# Mutating a minibinder against a Brevibacillus RHS repeat protein

The target is an RHS repeat domain-containing protein from Brevibacillus, possibly just one domain of it.

Target sequence: MQLPIKKCWVDDPIHAGSGSQFIIHPTMKLYGVETWTFELHYNSLLLQQGVLGKAWTHNYEMHADIERIDQGEITIWWNTGRRNVFMQMEAENPLFSSEDVDMMFYELRRLENGFELFNRNTRETYYFKRDGQLSKQTNALGQALTFIHDSSNRLVKMTDVITGRSLSLTYGQDGLLYSVYDAFLCL

Starting minibinder: LRRNLFIPPEALDELRRAGWEVRIVERDELYVIADVTNPNRTIDDAVRYLQSRGYPAVILIYPEQ

A model of the two together, with the target as the first chain:
């Protein structure tokens, strides 16, 4: 089975020779009615070092930064290094909104047990725990992918709720991702 | 189980110099997916070796066909 690879180059037309290189590699798949993909992303401009070292991330390396929630602010950190600030317009209103153009279809809502980030266009929803950790993703068909993290907030398991298929992730003593394992092999 | 390494391309020569046989499954300018073997060592040993040299290395574990 062939894994398609997407490559993108982003140039700044004002600054000649300036730009970034992106790779999205669909490294492992959880097949089902809807296929979930664990992707390795390359971003040459990504300065922060995650579990895959410099410039590399995986597509579920994202969270909600709640440090300023008492000031009515939640920042969504995407795996690409992109950050989007959502502001609560009224005290006690569970709805947060962003003025960022790339967030025009996104709605962020505070729930009793966390937050939901809903895309009106794709009908996909990301769910975050109260501490901002990504816990679940759903698609327009109601299919769900759940996430389990370790005590250092690193992803250790992602599971398709309908099929029960999962990928397991382990880490070395240096903190870097060591293996990604398709647990479906168990009968 | 099928086990491949996802590594930076510069790690290939490190593994070869250290005695692993390397079969390229997929190659790009920024990454390689490879099947690595050694008669006396495991793929886990290869990852530990590469990480000790400062290279990221991930074992991808797939079901057999």
């Amino acid at each position: 089975m062939q894994l398609p690879i997407k490559k993108c180059w982003v140039d700044d037309p004002i600054h000649a020779g300036s730009g970034s290189q992106f790779i999205i590699h669909p490294t492992m798949k959880l097949y089902g009615v809807e296929t979930w993909t664990f992707e390795l992303h390359y971003n040459s401009l990504l300065l922060q070092q995650g579990v895959l070292g410099k410039a590399w991330t995986h597509n579920y390396e994202m969270h909600a930064d709640i440090e300023r929630i008492d000031q009515g602010e939640i920042t969504i950190w995407w795996n690409t290094g992109r950050r989007n600030v959502f502001m609560q317009m009224e005290a006690e209103n569970p709805l947060f909104s962003s003025e960022d153009v790339d967030m025009m279809f996104y709605e962020l809502r505070r729930l009793e047990n966390g937050f939901e980030l809903f895309n009106r266009n794709t009908r996909e929803t990301y769910y975050f725990k109260r501490d901002g950790q990504l816990s679940k993703q759903t698609n327009a068909l109601g299919q769900a992918l759940t996430f389990i993290h370790d005590s250092s907030n690193r992803l250790v398991k992602m599971t398709d709720v309908i099929t029960g298929r999962s990928l397991s992730l382990t880490y070395g003593q240096d903190g870097l991702l060591y293996s990604v394992y398709d647990a479906f092999l168990c009968l | 189980l099928r086990r491949n390494l996802f590594i930076p391309p510069e790690a290939l020569d490190e593994l070869r110099r250290a005695g692993w046989e390397v079969r390229i499954v997929e190659r790009d300018e920024l990454y390689v997916i490879a099947d690595v073997t050694n008669p006396n060592r495991t793929i886990d040993d290869a990852v530990r070796y590469l990480q000790s040299r400062g290279y990221p290395a991930v074992i991808l574990i797939y079901p057999e066909q």

All structures and binding effects described here are computed predictions, not measurements.

## The binder's fourth strand and its surroundings

A57P/L60V is likely a major setback from the starting design, our current lead. Binder Ala57 only grazes the target, while Leu60, on the fourth strand, rests against target Thr27 and Val180. The mutant cannot be placed reliably. Valine may be too short, or proline may distort the approach to the strand.

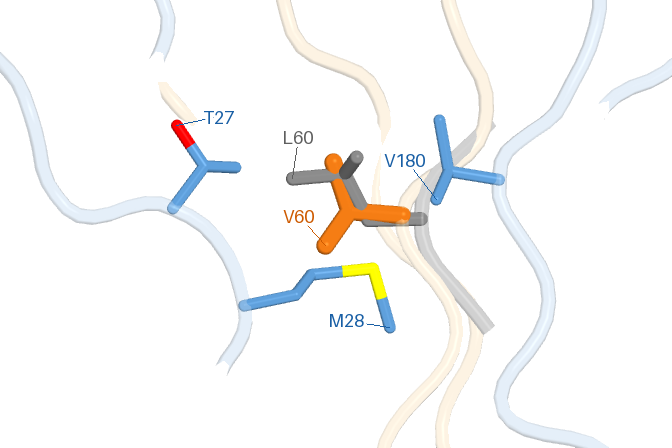
L60V overlaid on the earlier pose near target Thr27, Met28 and Val180, with the old side chain gray, the new one orange and target residues blue. Here and below, any dashes link polar atoms that lie close in one sampled model; the text follows the consensus of the predictions, so the two can differ.

The V47K/Q51R mutant is predicted to bind far worse. In the binder's second helix, Val47 leans on target Tyr178 and Gln51 skims the surface nearby. No dependable pose emerges, perhaps because long, positive side chains suit this largely hydrophobic patch poorly.

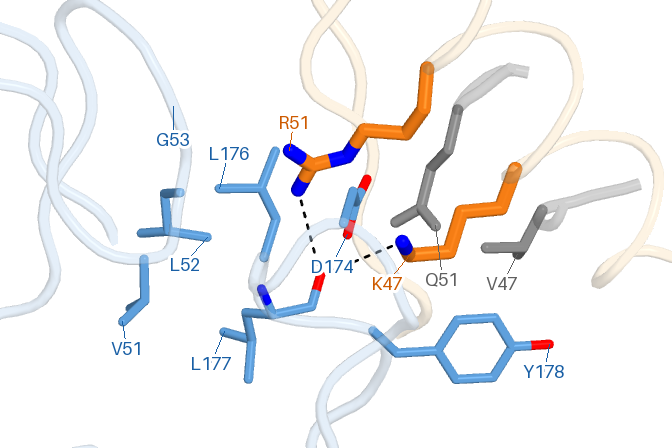
V47K/Q51R near target Leu176, Leu177 and Tyr178.

Versus the current lead, F6N/A57F is probably a much weaker binder. Binder Phe6 nestles against target His25, Leu40 and Trp56, and small, polar asparagine is a poor substitute for that ring. The mutant's placement is uncertain, though, and added bulk at binder position 57 could also be responsible.

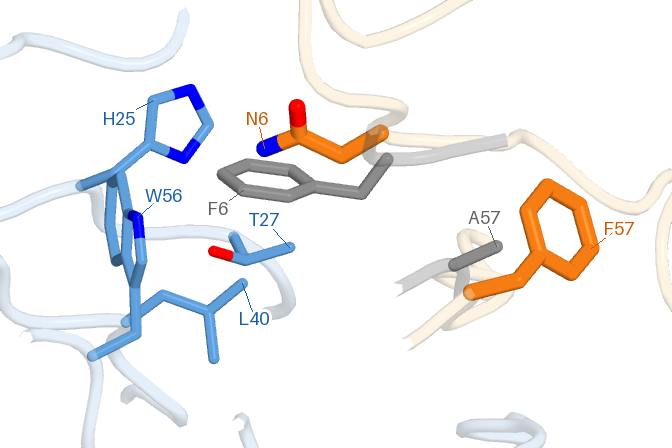
F6N/A57F overlaid on the earlier pose, with target His25, Leu40 and Trp56.

E26D/A57L/L60Y is likely a setback. It shortens binder Glu26, which hydrogen-bonds to target His25, enlarges binder Ala57, and puts a bulky ring where leucine meets target Thr27 and Val180. Without a trustworthy pose, neither lost reach nor crowding can be singled out.

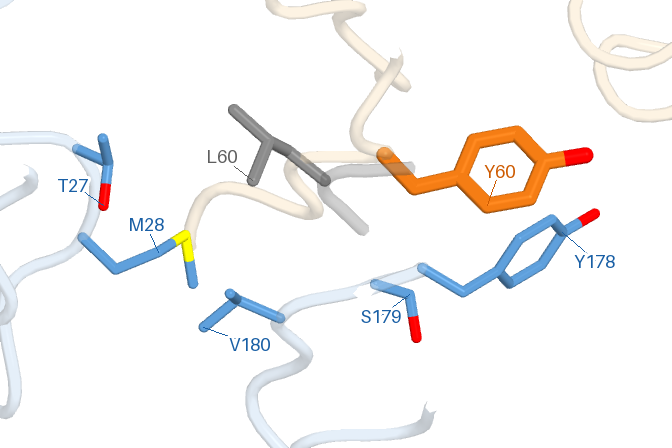
L60Y beside target Thr27, Met28 and Val180.

For V58R/I59E/E64K, binding is expected to be far worse. Binder Val58 contacts target Leu177 and Ser179, while Ile59 pairs its backbone with target Tyr178 and Val180. Binder Glu64 has no lasting partner. The mutant has no convincing placement, plausibly because charges replace hydrophobic side chains where the strands meet.

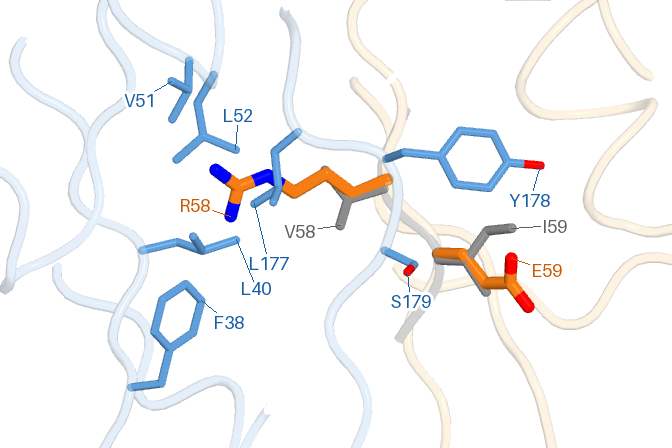
V58R/I59E overlaid on the earlier pose, with target Leu177, Tyr178 and Ser179.

Against the current lead, F6K/V58A is probably far weaker. It swaps the ring beside target Trp56 for a charge and trims the valine touching target Leu177. Either could cost hydrophobic contact, but the pose is too uncertain to tell.

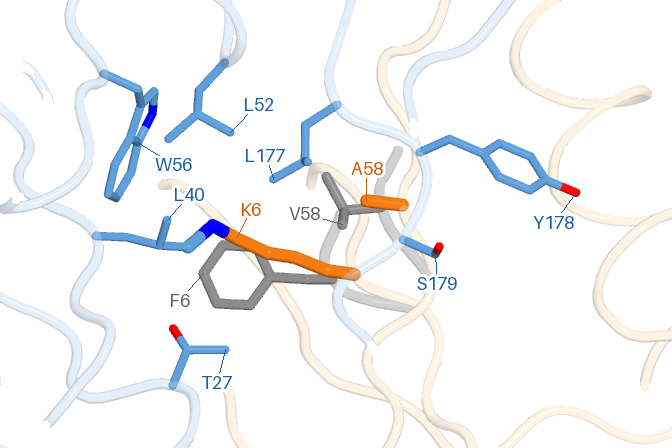
F6K/V58A with target Leu40, Trp56, Leu177 and Ser179.

L60I/E64I is likely a wash, so the current lead stays. Binder Ile60 keeps leucine's contacts with target Thr27 and Val180 and adds Met28, while binder position 64 stays unengaged. Binder Gln51 reaches target Leu176, but Tyr62 loses target Met28 and Ile61 loses its backbone bond to target Asp182. The gains and losses may simply cancel.

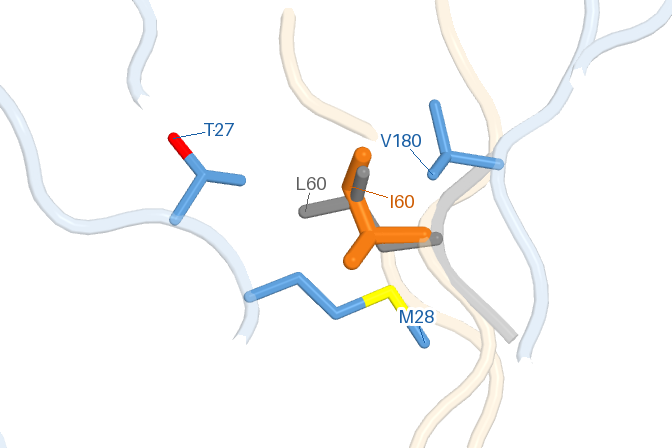
L60I among target Thr27, Met28 and Val180.

The E29I/I61V mutant is predicted to bind worse. Binder Glu29 only brushes target Gln21, whereas Ile61 lies against target Tyr181 and shares backbone hydrogen bonds with Val180 and Asp182. Valine could keep those bonds in principle, yet no reliable pose appears, and the old contacts don't explain why.

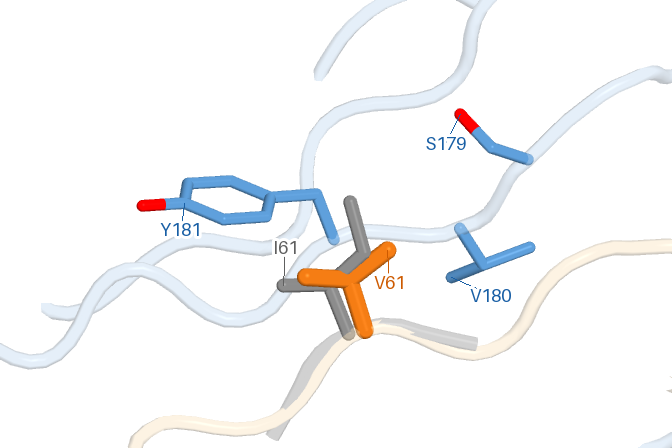
I61V near target Ser179, Val180 and Tyr181.

Compared with the current lead, F6K/L60V is probably much weaker. It removes the ring from target His25, Leu40 and Trp56 and shortens the side chain facing target Val180. The placement is again unresolved. Both mutations have appeared in other weakened mutants, but never alone.

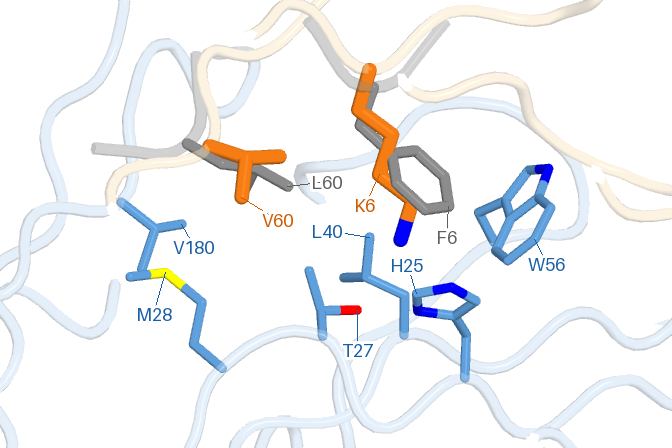
F6K/L60V overlaid on the earlier pose, with target His25, Thr27, Trp56 and Val180.

## The loop at binder position 30 and the paired strands

L30H/I61T is likely a large improvement, and it becomes the current lead. Binder His30 keeps leucine's contacts with target Gln21, Ile23 and Tyr42 and adds a hydrogen bond to Gln21. Its polar ring seems well suited to this mixed surface. Binder Thr61, beta-branched like isoleucine, preserves the strand pairing and the contact with target Tyr181.

Elsewhere, binder Gln51, Pro56 and Leu60 pick up target Leu176, Leu52 and Met28, respectively. The new hydrogen bond is a tempting explanation, but neither mutation is tested separately.

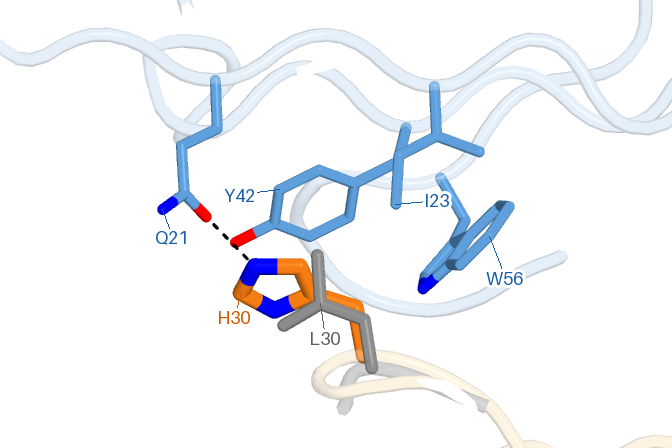
L30H with target Gln21, Ile23, Tyr42 and Trp56.

With P56M/I59A added, the interface is predicted to bind better, and both mutations carry forward. Binder Met56 retains proline's contact with target Leu52 and extends to target Trp56, as a long, flexible hydrophobic side chain can. Binder Ala59 no longer leans on target Tyr178 but keeps its backbone bonds, suggesting that bulk is optional there.

Binder Asp44's hydrogen bond to target Tyr178 becomes a backbone one, and binder Tyr62 loses its bond to the backbone of target Thr27.

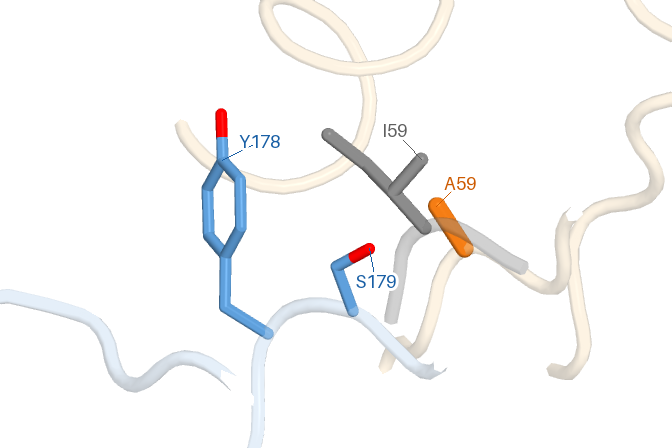
I59A beside target Tyr178 and Ser179.

Versus this new lead, E26R/H30S is probably a far weaker binder. Binder Arg26 loses glutamate's hydrogen bond to target His25. In the current lead, binder His30 touches target Ile23 and hydrogen-bonds to Tyr42, but serine hardly reaches the surface, so polarity alone seems insufficient. Binder Tyr31 also lets go of target Trp56, although Phe6 gains target Thr27.

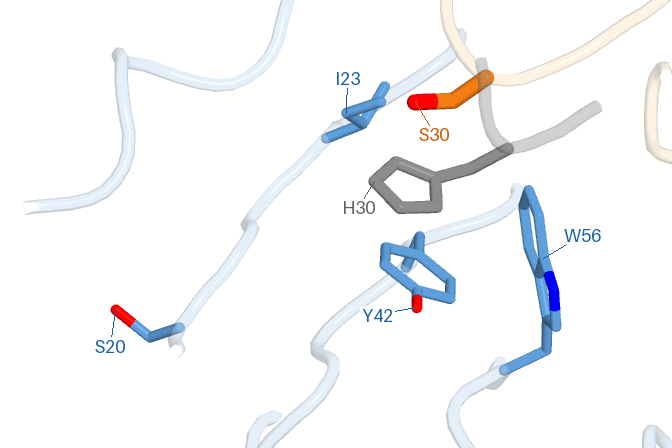
H30S near target Ile23, Tyr42 and Trp56.

## The patch around target His25

F6H/A59I/T61D is likely a major setback. Binder His6 holds none of phenylalanine's contacts. The pose shifts, with binder Glu26 losing its bond to target His25 and His30 leaving target Tyr42, while binder Met56 gains target Leu40.

Binder Ile59 regains contact with target Tyr178, and both it and Asp61 keep their backbone pairing. That points toward the lost phenylalanine, though a new negative charge near target Asp182 could contribute.

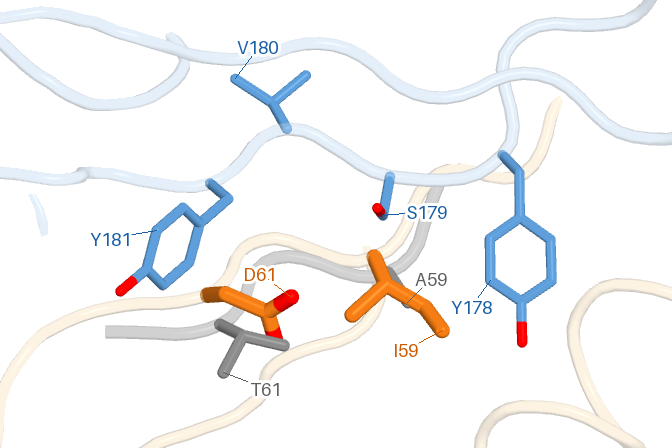
A59I/T61D with the old binder overlaid on the new pose, beside target Tyr178, Val180 and Tyr181.

For L1H/E26D/H30G, predicted binding is worse. Binder His1 reaches target Tyr181, which Leu1 no longer contacts in the current lead. However, binder Asp26 seems too short to bond with target His25, and Gly30 has no side chain to offer target Tyr42.

Binder Tyr31 again loses target Trp56, and Asp44 loses its backbone bond to target Tyr178. New contacts from binder Phe6 and Tyr62 to target Thr27 apparently don't compensate.

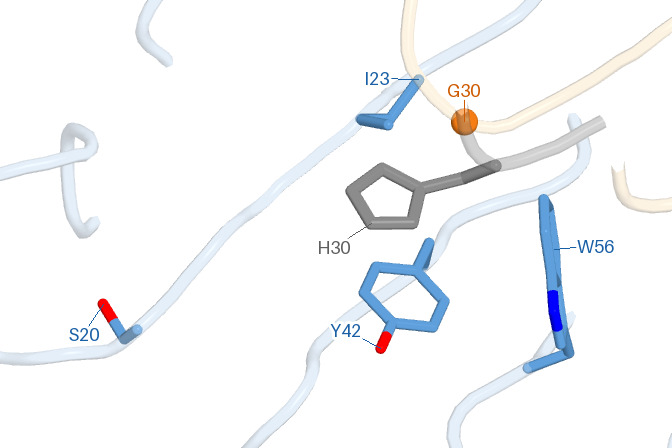
H30G near target Ile23, Tyr42 and Trp56.

## The surfaces at target Tyr178 and Met28

Against the current lead, A11G/V47A/Y62Q is probably the stronger binder, so it takes over. Binder position 11 stays clear of the target, and Gln62 touches target Met28 as tyrosine did. Binder Ala47 largely withdraws from target Tyr178 while Gln51 settles against it, perhaps using the freed space. Binder Asp44 loses its backbone bond to that tyrosine. These contacts don't clearly account for the gain.

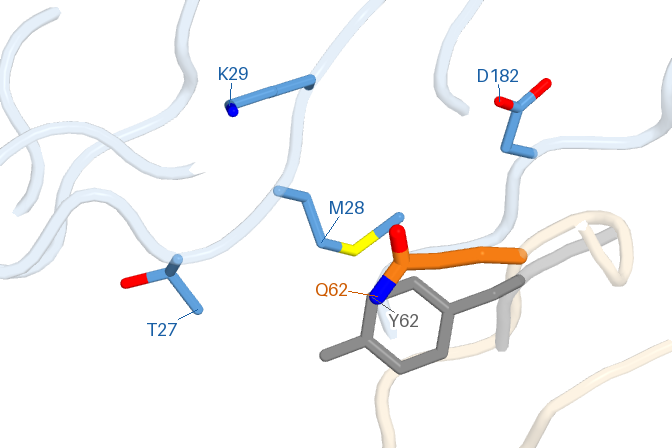
Y62Q near target Thr27, Met28 and Asp182.

## What this target wants from a binder

The best design combines A11G/L30H/V47A/P56M/I59A/I61T/Y62Q. It has a confidently modelled interface and is predicted to bind far better than the start.

Final sequence: LRRNLFIPPEGLDELRRAGWEVRIVERDEHYVIADVTNPNRTIDDAARYLQSRGYMAVALTQPEQ

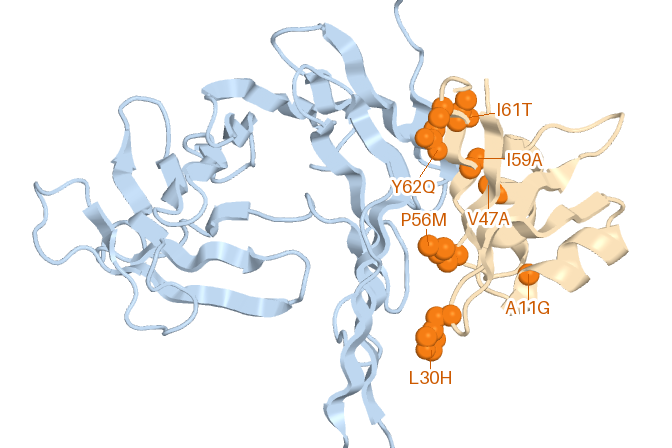
The whole final complex, with the target pale blue, the binder pale orange and the side chains changed from the start as orange spheres.

Since mutations always come in groups, preferences at single positions are inferences. The predictions favor a binder strand whose residues 59 and 61 pair through the backbone with target Tyr178, Val180 and Asp182. Alanine and threonine suit those positions, alongside valine at 58 and leucine or isoleucine at 60.

They also favor hydrophobic side chains around target Trp56, supplied by binder Phe6, Tyr31 and Met56. On the more polar side, binder Glu26 bonds to target His25, Asp28 forms a salt bridge with target Lys7, and His30 combines ring contact with hydrogen bonds to target Gln21 and Tyr42. Binder Asp44, Arg48 and Gln51 cover target Tyr178.

Going by the predictions, avoid polar replacements for binder Phe6, tiny residues at 30, and swapping Glu26 for aspartate or arginine. Be wary too of replacing Ala57, or of adding charge at 47, 51, 58, 59 or 61.